# Fitting a minibinder to NADH-quinone oxidoreductase subunit E

The binder covers a mostly helical surface of NADH-quinone oxidoreductase subunit E from Lachnospiraceae, where small and hydrophobic residues lie among polar and charged ones.

Target sequence: MDNAILQELYDYYKEDHSLSQSELIIAMLTRIQETVGYVSKDVQEEVARLAGVNRGYVAAIIKNLPHLHAQAFRHEIRVCISDRCKARGGSDLLKKLQKLLKIKPGQVTKDGVFLLNTEYCMHNCMHGPNIKIDGRIYENVQISQLPQLLEKLRH

Starting binder, 93 residues: GVEALADRLEETVEEWEENVARYRNGDEAALEKANENADEVVKLYHEIRERSGFNPPGAMNLQIEESDGDEDLIGAYQYVVDQALKYVREYRQ

Modelled complex:
């Protein structure tokens, strides 16, 4: 997305005087996410320049809002980390996924296929351990199932 | 209790602001203290969420973003600190 389009988007949201600085930035980033599928570092820099903040502020918004992503990916895997899911094996599930994917939460695999993340509560803890893949909850997930599941999603 | 955690969170934000100001006035060691303050704010935020069960629409899994420079890092902390304070203020309403 080029800088002229980003300027027009900024000018559009700036007209809404009810938006705080962070809300204006979130609105821009949400529209970029919907249009492009991710918010690149170059786009983050231009949004930051337009809004008068450091890129780090913009990056922090992206990191902390689950619908925004700084890298392209095909599948998002979210692991439930509530205390009840941890007691049912959620911590071991997360550790195994990190090893299999060779990434930490918040990162995308080198092949661009998987984004790994965590989520505090999926409101399904009685059926844990839970993961969410592309918005669908998979309950009672066994570590032994992970390699086949990941291979299926890669292809 | 939860109120004591919320009080400590607000105190920690004040410490963070003081350490950022000291860093910008040339005290390089204050940046490490500001980093520790921001980490503690995130920890307190999550602990309050867990203990209180207060998760309004928009409540989030706050995380510290890695950054390539000290000012970008302070910018990331600023966002996180702002959201933690907003959460505590909403909790106390």
């Amino acid at each position: 997305m080029d800088n002229a389009i980003l300027q027009e988007l900024y000018d559009y949201y700036k007209e809404d005087h009810s938006l705080s600085q962070s809300e204006l930035i979130i609105a821009m980033l949400t529209r970029i996410q919907e249009t492009v599928g991710y918010v690149s570092k170059d786009v983050q820099e231009e949004v930051a320049r337009l809004a008068g903040v450091n890129r780090g502020y913009v990056a922090a918004i992206i990191k902390n809002l689950p619908h925004l992503h700084a890298q392209a990916f095909r599948h998002e895997i979210r692991v439930c980390i509530s205390d009840r899911c941890k007691a049912r094996g959620g911590s071991d599930l997360l550790k195994k996924l990190q090893k299999l994917l060779k990434i930490k939460p918040g990162q995308v695999t080198k092949d661009g296929v998987f984004l790994l993340n965590t989520e505090y509560c999926m409101h399904n803890c009685m059926h844990g351990p839970n993961i969410k893949i592309d918005g669908r909850i998979y309950e009672n997930v066994q570590i032994s199932q992970l390699p086949q599941l990941l291979e299926k999603l890669r292809h | 209790g939860v109120e004591a955690l919320a009080d400590r969170l607000e105190e920690t934000v004040e410490e963070w602001e003081e350490n950022v100001a000291r860093y910008r006035n040339g005290d390089e060691a204050a940046l490490e203290k500001a980093n520790e303050n921001a980490d503690e704010v995130v920890k307190l935020y999550h602990e309050i969420r867990e203990r209180s069960g207060f998760n309004p629409p928009g409540a989030m899994n706050l995380q510290i973003e890695e950054s390539d420079g000290d000012e970008d890092l302070i910018g990331a902390y600023q966002y996180v600190v702002d959201q933690a304070l907003k959460y505590v203020r909403e909790y106390r309403q």

All structures and binding outcomes here are computed predictions, not measurements. Each round mutates the best binder so far, called the template.

## Round 1

Gly75 and Asp82 in helix 3 both graze target Tyr57, and Gly75 also brushes target Asn54 and Gly56. What follows from Gly75 to His with Asp82 to Tyr?

Predicted affinity is far lower, and no reliable pose emerges. Histidine may not fit where glycine sat, though either mutation could be responsible.

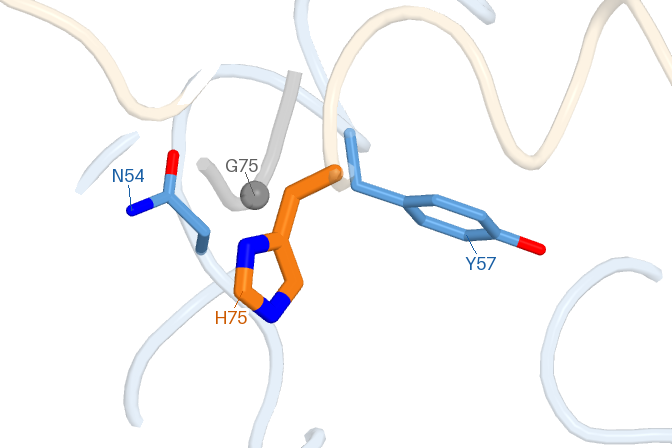
Gly75 to His near target Asn54 and Tyr57, with the old residue gray, the new orange and the target blue. Here and below, any dashes link polar atoms that lie close in one sampled model; the text counts only contacts that most of the models share.

## Round 2

Glu50 in helix 2 skims target Tyr120, and Gln83 in helix 3 skims target Ser22. How do Glu50 to Leu and Gln83 to Ser fare?

The variant roughly ties with the template, which stays. Neither new residue keeps a steady target contact, suggesting that the old ones contribute little.

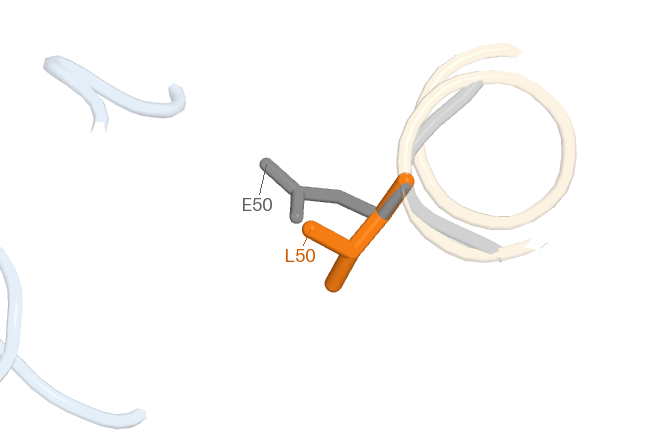
Glu50 to Leu, with the old binder overlaid on the new pose and no target residue nearby.

## Round 3

What about Glu50 to Trp, at the edge of target Tyr120, with Gly75 to Leu, beside target Asn54, Gly56 and Tyr57?

The pair greatly underperforms in silico and cannot be placed with confidence. As in round 1, crowding at position 75 is plausible, but the tryptophan may contribute.

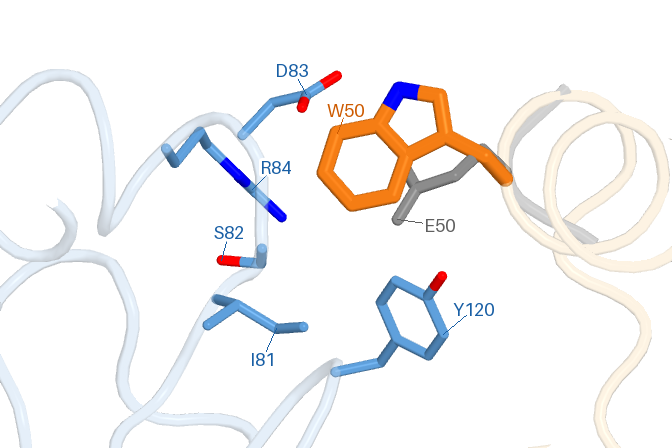
Glu50 to Trp, overlaid on the earlier pose, near target Ile81, Ser82, Asp83, Arg84 and Tyr120.

## Round 4

Asp72 in helix 3 rests against target Gly56. What does Asp72 to Thr do?

Predicted affinity is about level, so Asp72 stays. Threonine also meets Gly56, perhaps making it an adequate substitute. Binder His46 loses target Tyr120 at no evident cost.

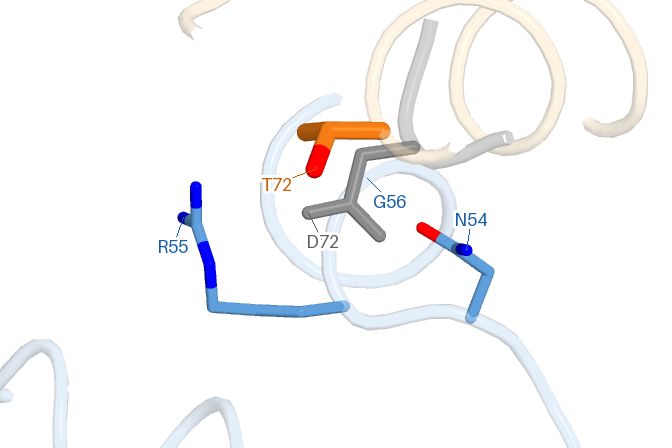
Asp72 to Thr beside target Asn54, Arg55 and Gly56.

## Round 5

Tyr79 in helix 3 lies against target Tyr57, Ala60, Ile61 and Asn64. What happens when Tyr79 to Phe removes its hydroxyl?

The mutation is predicted to boost binding and joins the template. The ring keeps all four partners, so this largely nonpolar patch probably prefers a side chain with no hydroxyl to strip of water.

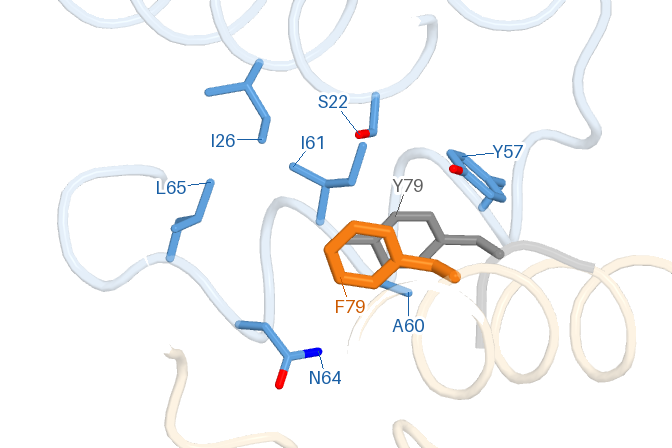
Tyr79 to Phe among target Ser22, Ile26, Tyr57, Ala60, Ile61, Asn64 and Leu65.

## Round 6

Loop residue Glu65 leans on target Lys63. Does Glu65 to Tyr matter?

By the score it makes little difference, and it is not kept. Tyrosine still meets Lys63. Binder Asp70 gains salt bridges to target Lys41 and Arg55, and binder Glu71 to Lys63, while binder Asp72 loses target Arg55 and Gly56. These shifts may cancel out.

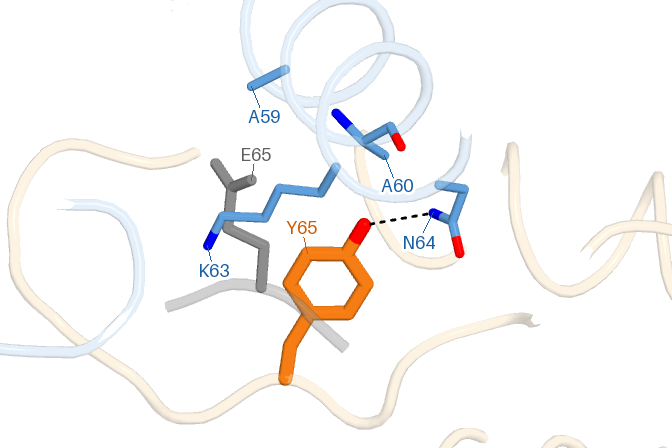
Glu65 to Tyr near target Ala59, Ala60, Lys63 and Asn64.

## Round 7

Val13 in helix 1 and Arg89 in helix 3 have no steady target partners. What comes of Val13 to Ala with Arg89 to Lys?

Computed binding is essentially unchanged, and the template stands. Both positions remain off the interface. Binder His46 loses target Tyr120 and binder Gln63 loses its hydrogen bonds to target Thr118, so those contacts appear dispensable.

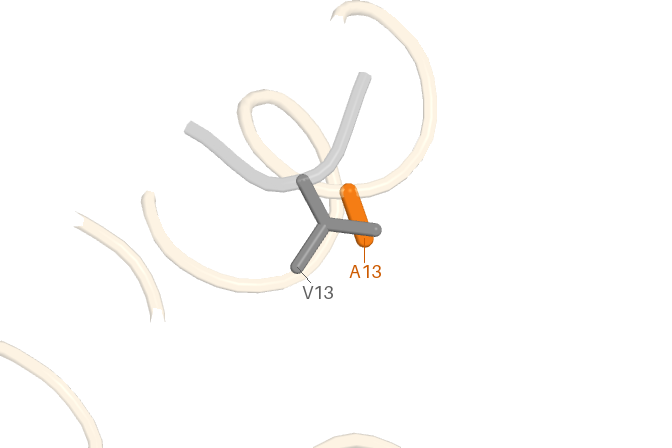
Val13 to Ala, with no target residue close enough to draw.

## Round 8

Glu65 touches target Lys63, while Asp70 in helix 3 has no lasting target contact. How do Glu65 to Pro and Asp70 to Pro perform?

Together they outperform the template in silico, and both carry forward. Pro65 sits against target Ala59, Ala60 and Lys63, while Pro70 has no steady partner. Binder Asp68 gains a salt bridge to target Arg55, and binder Asp72 and Ala76 make new contacts with target Gly56, although those with target Thr118 and Tyr120 go. Broader packing or a stiffer backbone could explain the gain, and neither proline is tested alone.

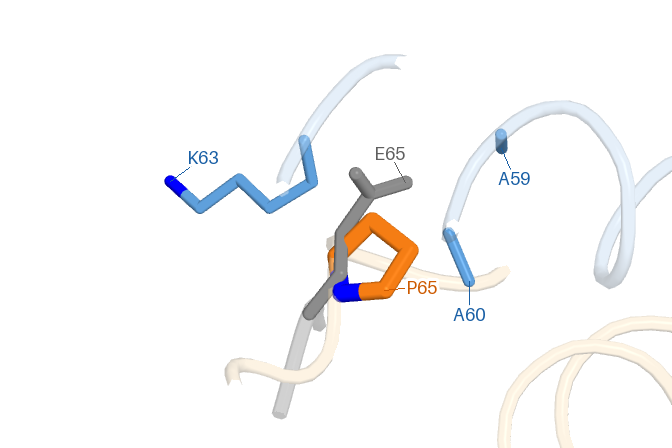
Glu65 to Pro beside target Ala59, Ala60 and Lys63.

## Round 9

Loop residue Leu62 just reaches target Asn64. What is the effect of Leu62 to Tyr?

Predicted affinity hardly moves, so leucine remains. Tyrosine settles against Asn64 while binder Phe79 loses it, apparently trading one contact for another.

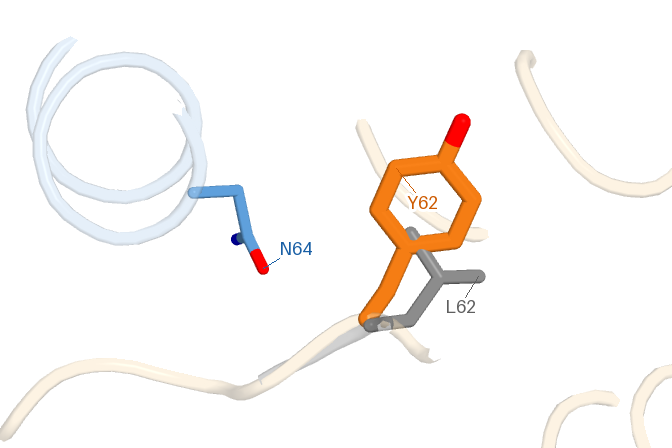
Leu62 to Tyr next to target Asn64.

## Round 10

Arg24 in helix 1 has no steady target contact, and Ala76 in helix 3 sits against target Gly56. How does Arg24 to Tyr with Ala76 to Leu compare?

It is far inferior by the score. Tyr24 stays off the interface, and Leu76 reaches target Gly56 and Ala60. Binder Pro65 loses target Ala59, and binder Asp72 its hydrogen bond to the Gly56 backbone. Leucine may wedge the helices apart.

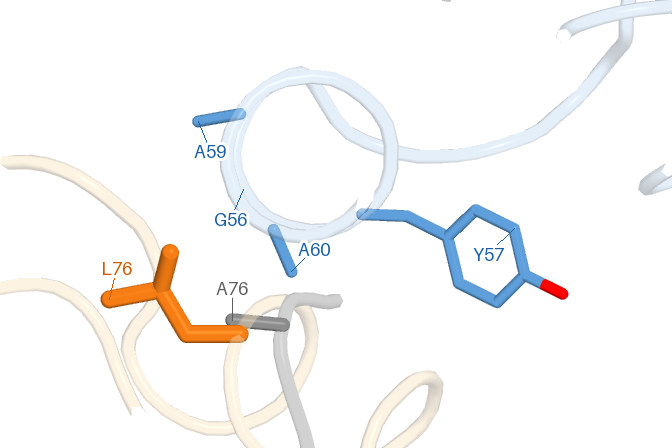
Ala76 to Leu facing target Gly56, Tyr57, Ala59 and Ala60.

## Round 11

Leu62 and Gln83 lightly touch target Asn64 and Ser22, respectively. What do Leu62 to Ile and Gln83 to Met bring?

They are expected to hurt binding. Ile62 still grazes Asn64, and Met83 has no steady partner. These small contact changes do not explain the decline.

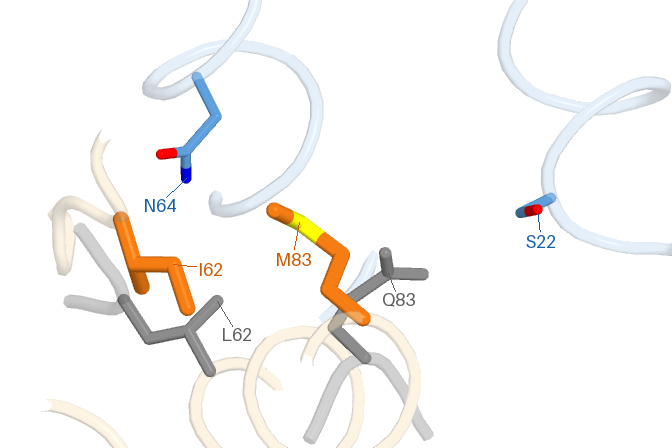
Leu62 to Ile and Gln83 to Met, with target Ser22 and Asn64.

## Round 12

In the binder's loop, Met60 rests on target Leu65 and Ile64 brushes target Lys63. What results from Met60 to Val with Ile64 to Met?

The pair is predicted to diminish binding sharply. Val60 meets target Asn64 instead, Met64 still only brushes Lys63, and binder Pro65 loses its packing. Valine may be too short to reach Leu65, though either mutation could shift the loop.

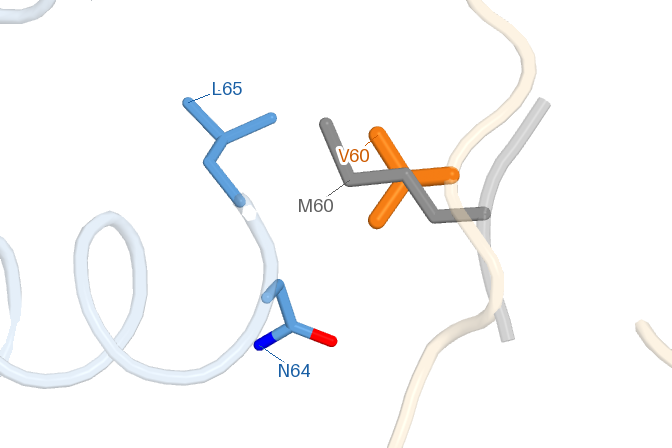
Met60 to Val near target Asn64 and Leu65.

## Round 13

Along helix 3, Ala76 contacts target Gly56 and Gln78 contacts target Tyr57. Where do Ala76 to Thr and Gln78 to Lys lead?

Predicted affinity is much lower. Both positions keep their partners, so the contacts offer no explanation. Threonine's branching may suit this helical site poorly, or lysine's charge may be unwelcome.

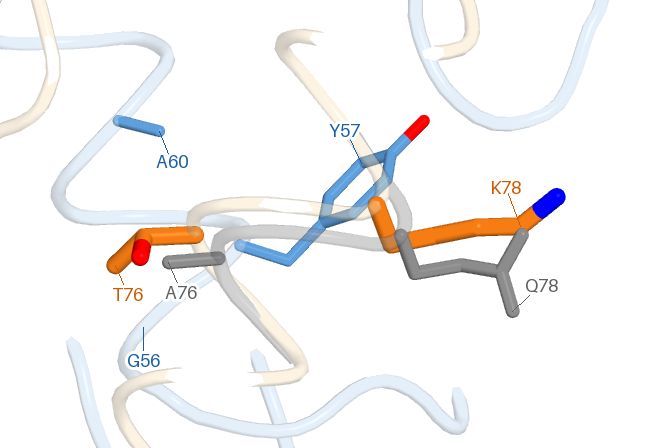
Ala76 to Thr and Gln78 to Lys, with target Gly56, Tyr57 and Ala60.

## Round 14

Loop residue Asp68 forms salt bridges with target Lys41 and Arg55, and Asp82 now hydrogen-bonds to target Tyr57. What happens with Asp68 to Pro and Asp82 to Glu?

The variant is superior by the score and becomes the template. Pro68 gives up the salt bridges, while Glu82 keeps the hydrogen bond and adds packing against Tyr57. Binder Asp72 now leans on target Arg55 and binder Phe79 on target Ser22, as contacts with target Gly56 loosen. Glutamate's reach, proline's rigidity or both may account for the gain.

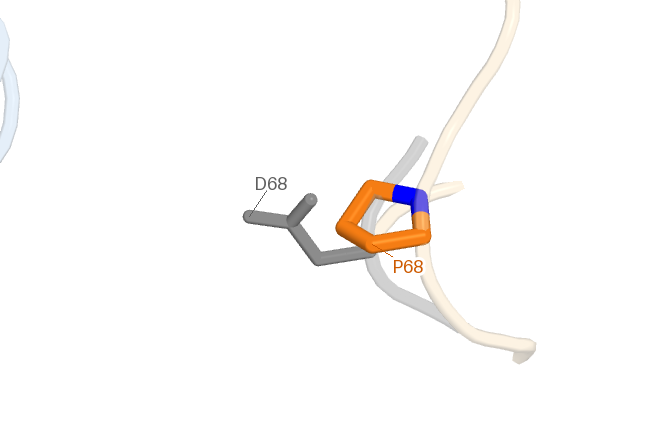
Asp68 to Pro, with the old binder overlaid on the new pose and no target residue nearby.

## Round 15

Loop residue Asn61 skims target Asn64, and Ala76 now lightly touches target Gly56, Tyr57 and Ala60. How do Asn61 to Trp and Ala76 to Gln fare?

They underperform in silico by a wide margin. Trp61 still only skims Asn64, while Gln76 presses on Gly56 and Ala60. Hydrogen bonds to the target backbone appear, but binder Pro65 and Asp72 lose packing. Bulk at position 76 is again a likely cause.

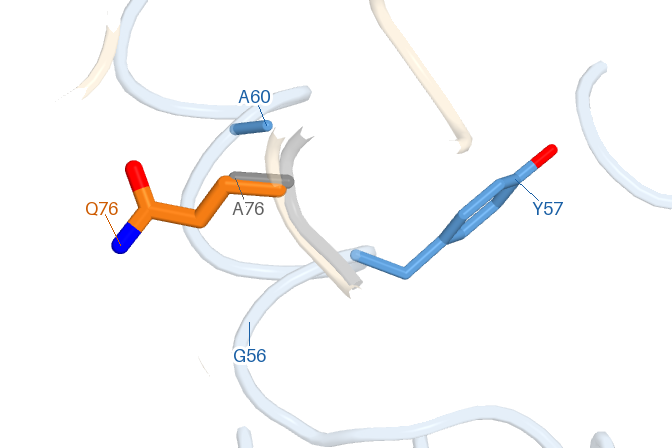
Ala76 to Gln opposite target Gly56, Tyr57 and Ala60.

## Round 16

Gly75 grazes target Asn54, Gly56 and Tyr57, and Phe79 nestles among target Ser22, Tyr57, Ala60, Ile61 and Asn64. What about Gly75 to Val with Phe79 to Trp?

The combination is expected to hurt binding greatly, and it yields no dependable pose. That fits a lack of room at position 75, although tryptophan may also overfill its site.

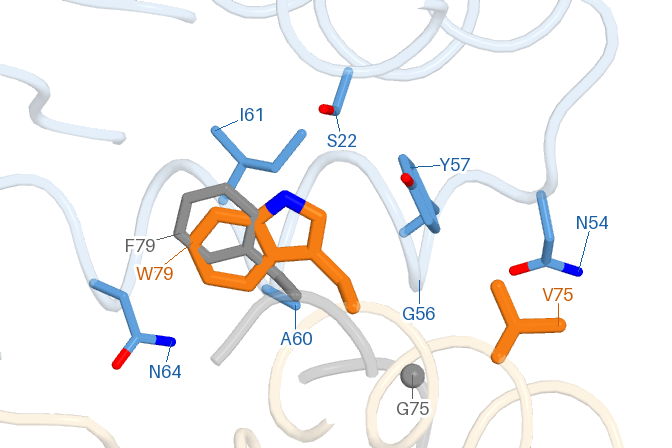
Gly75 to Val and Phe79 to Trp, with target Ser22, Asn54, Gly56, Tyr57, Ala60, Ile61 and Asn64.

## What the predictions favor

The best design comes from round 14 and is far superior to the start by the score. It carries Tyr79 to Phe, Asp82 to Glu and prolines at positions 65, 68 and 70.

Final sequence: GVEALADRLEETVEEWEENVARYRNGDEAALEKANENADEVVKLYHEIRERSGFNPPGAMNLQIPESPGPEDLIGAYQFVVEQALKYVREYRQ

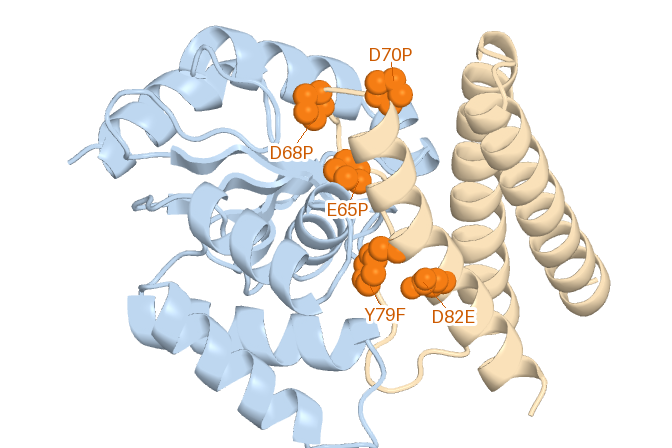
The final complex, with the target pale blue, the binder pale orange and side chains that differ from the start as orange spheres.

On binder helix 3, the predictions favor phenylalanine at 79 against target Tyr57, Ala60 and Ile61, the only gain traced to a single mutation. Binder Gln78 and Glu82 lay long polar side chains against target Tyr57. Binder Asp72 pairs with target Arg55, though threonine is tolerated there in an earlier template.

In the binder's loop, the favored arrangement has a long hydrophobic Met60 on target Leu65, Gln63 along target Lys63 and Asn64, and a compact Pro65 on target Ala60 and Lys63. Prolines around the loop's end appear welcome, even at the cost of salt bridges.

Above all, the predictions favor keeping binder Gly75 and Ala76 small opposite target Gly56. Every variant enlarging either has far lower predicted affinity, although each also carries a second mutation.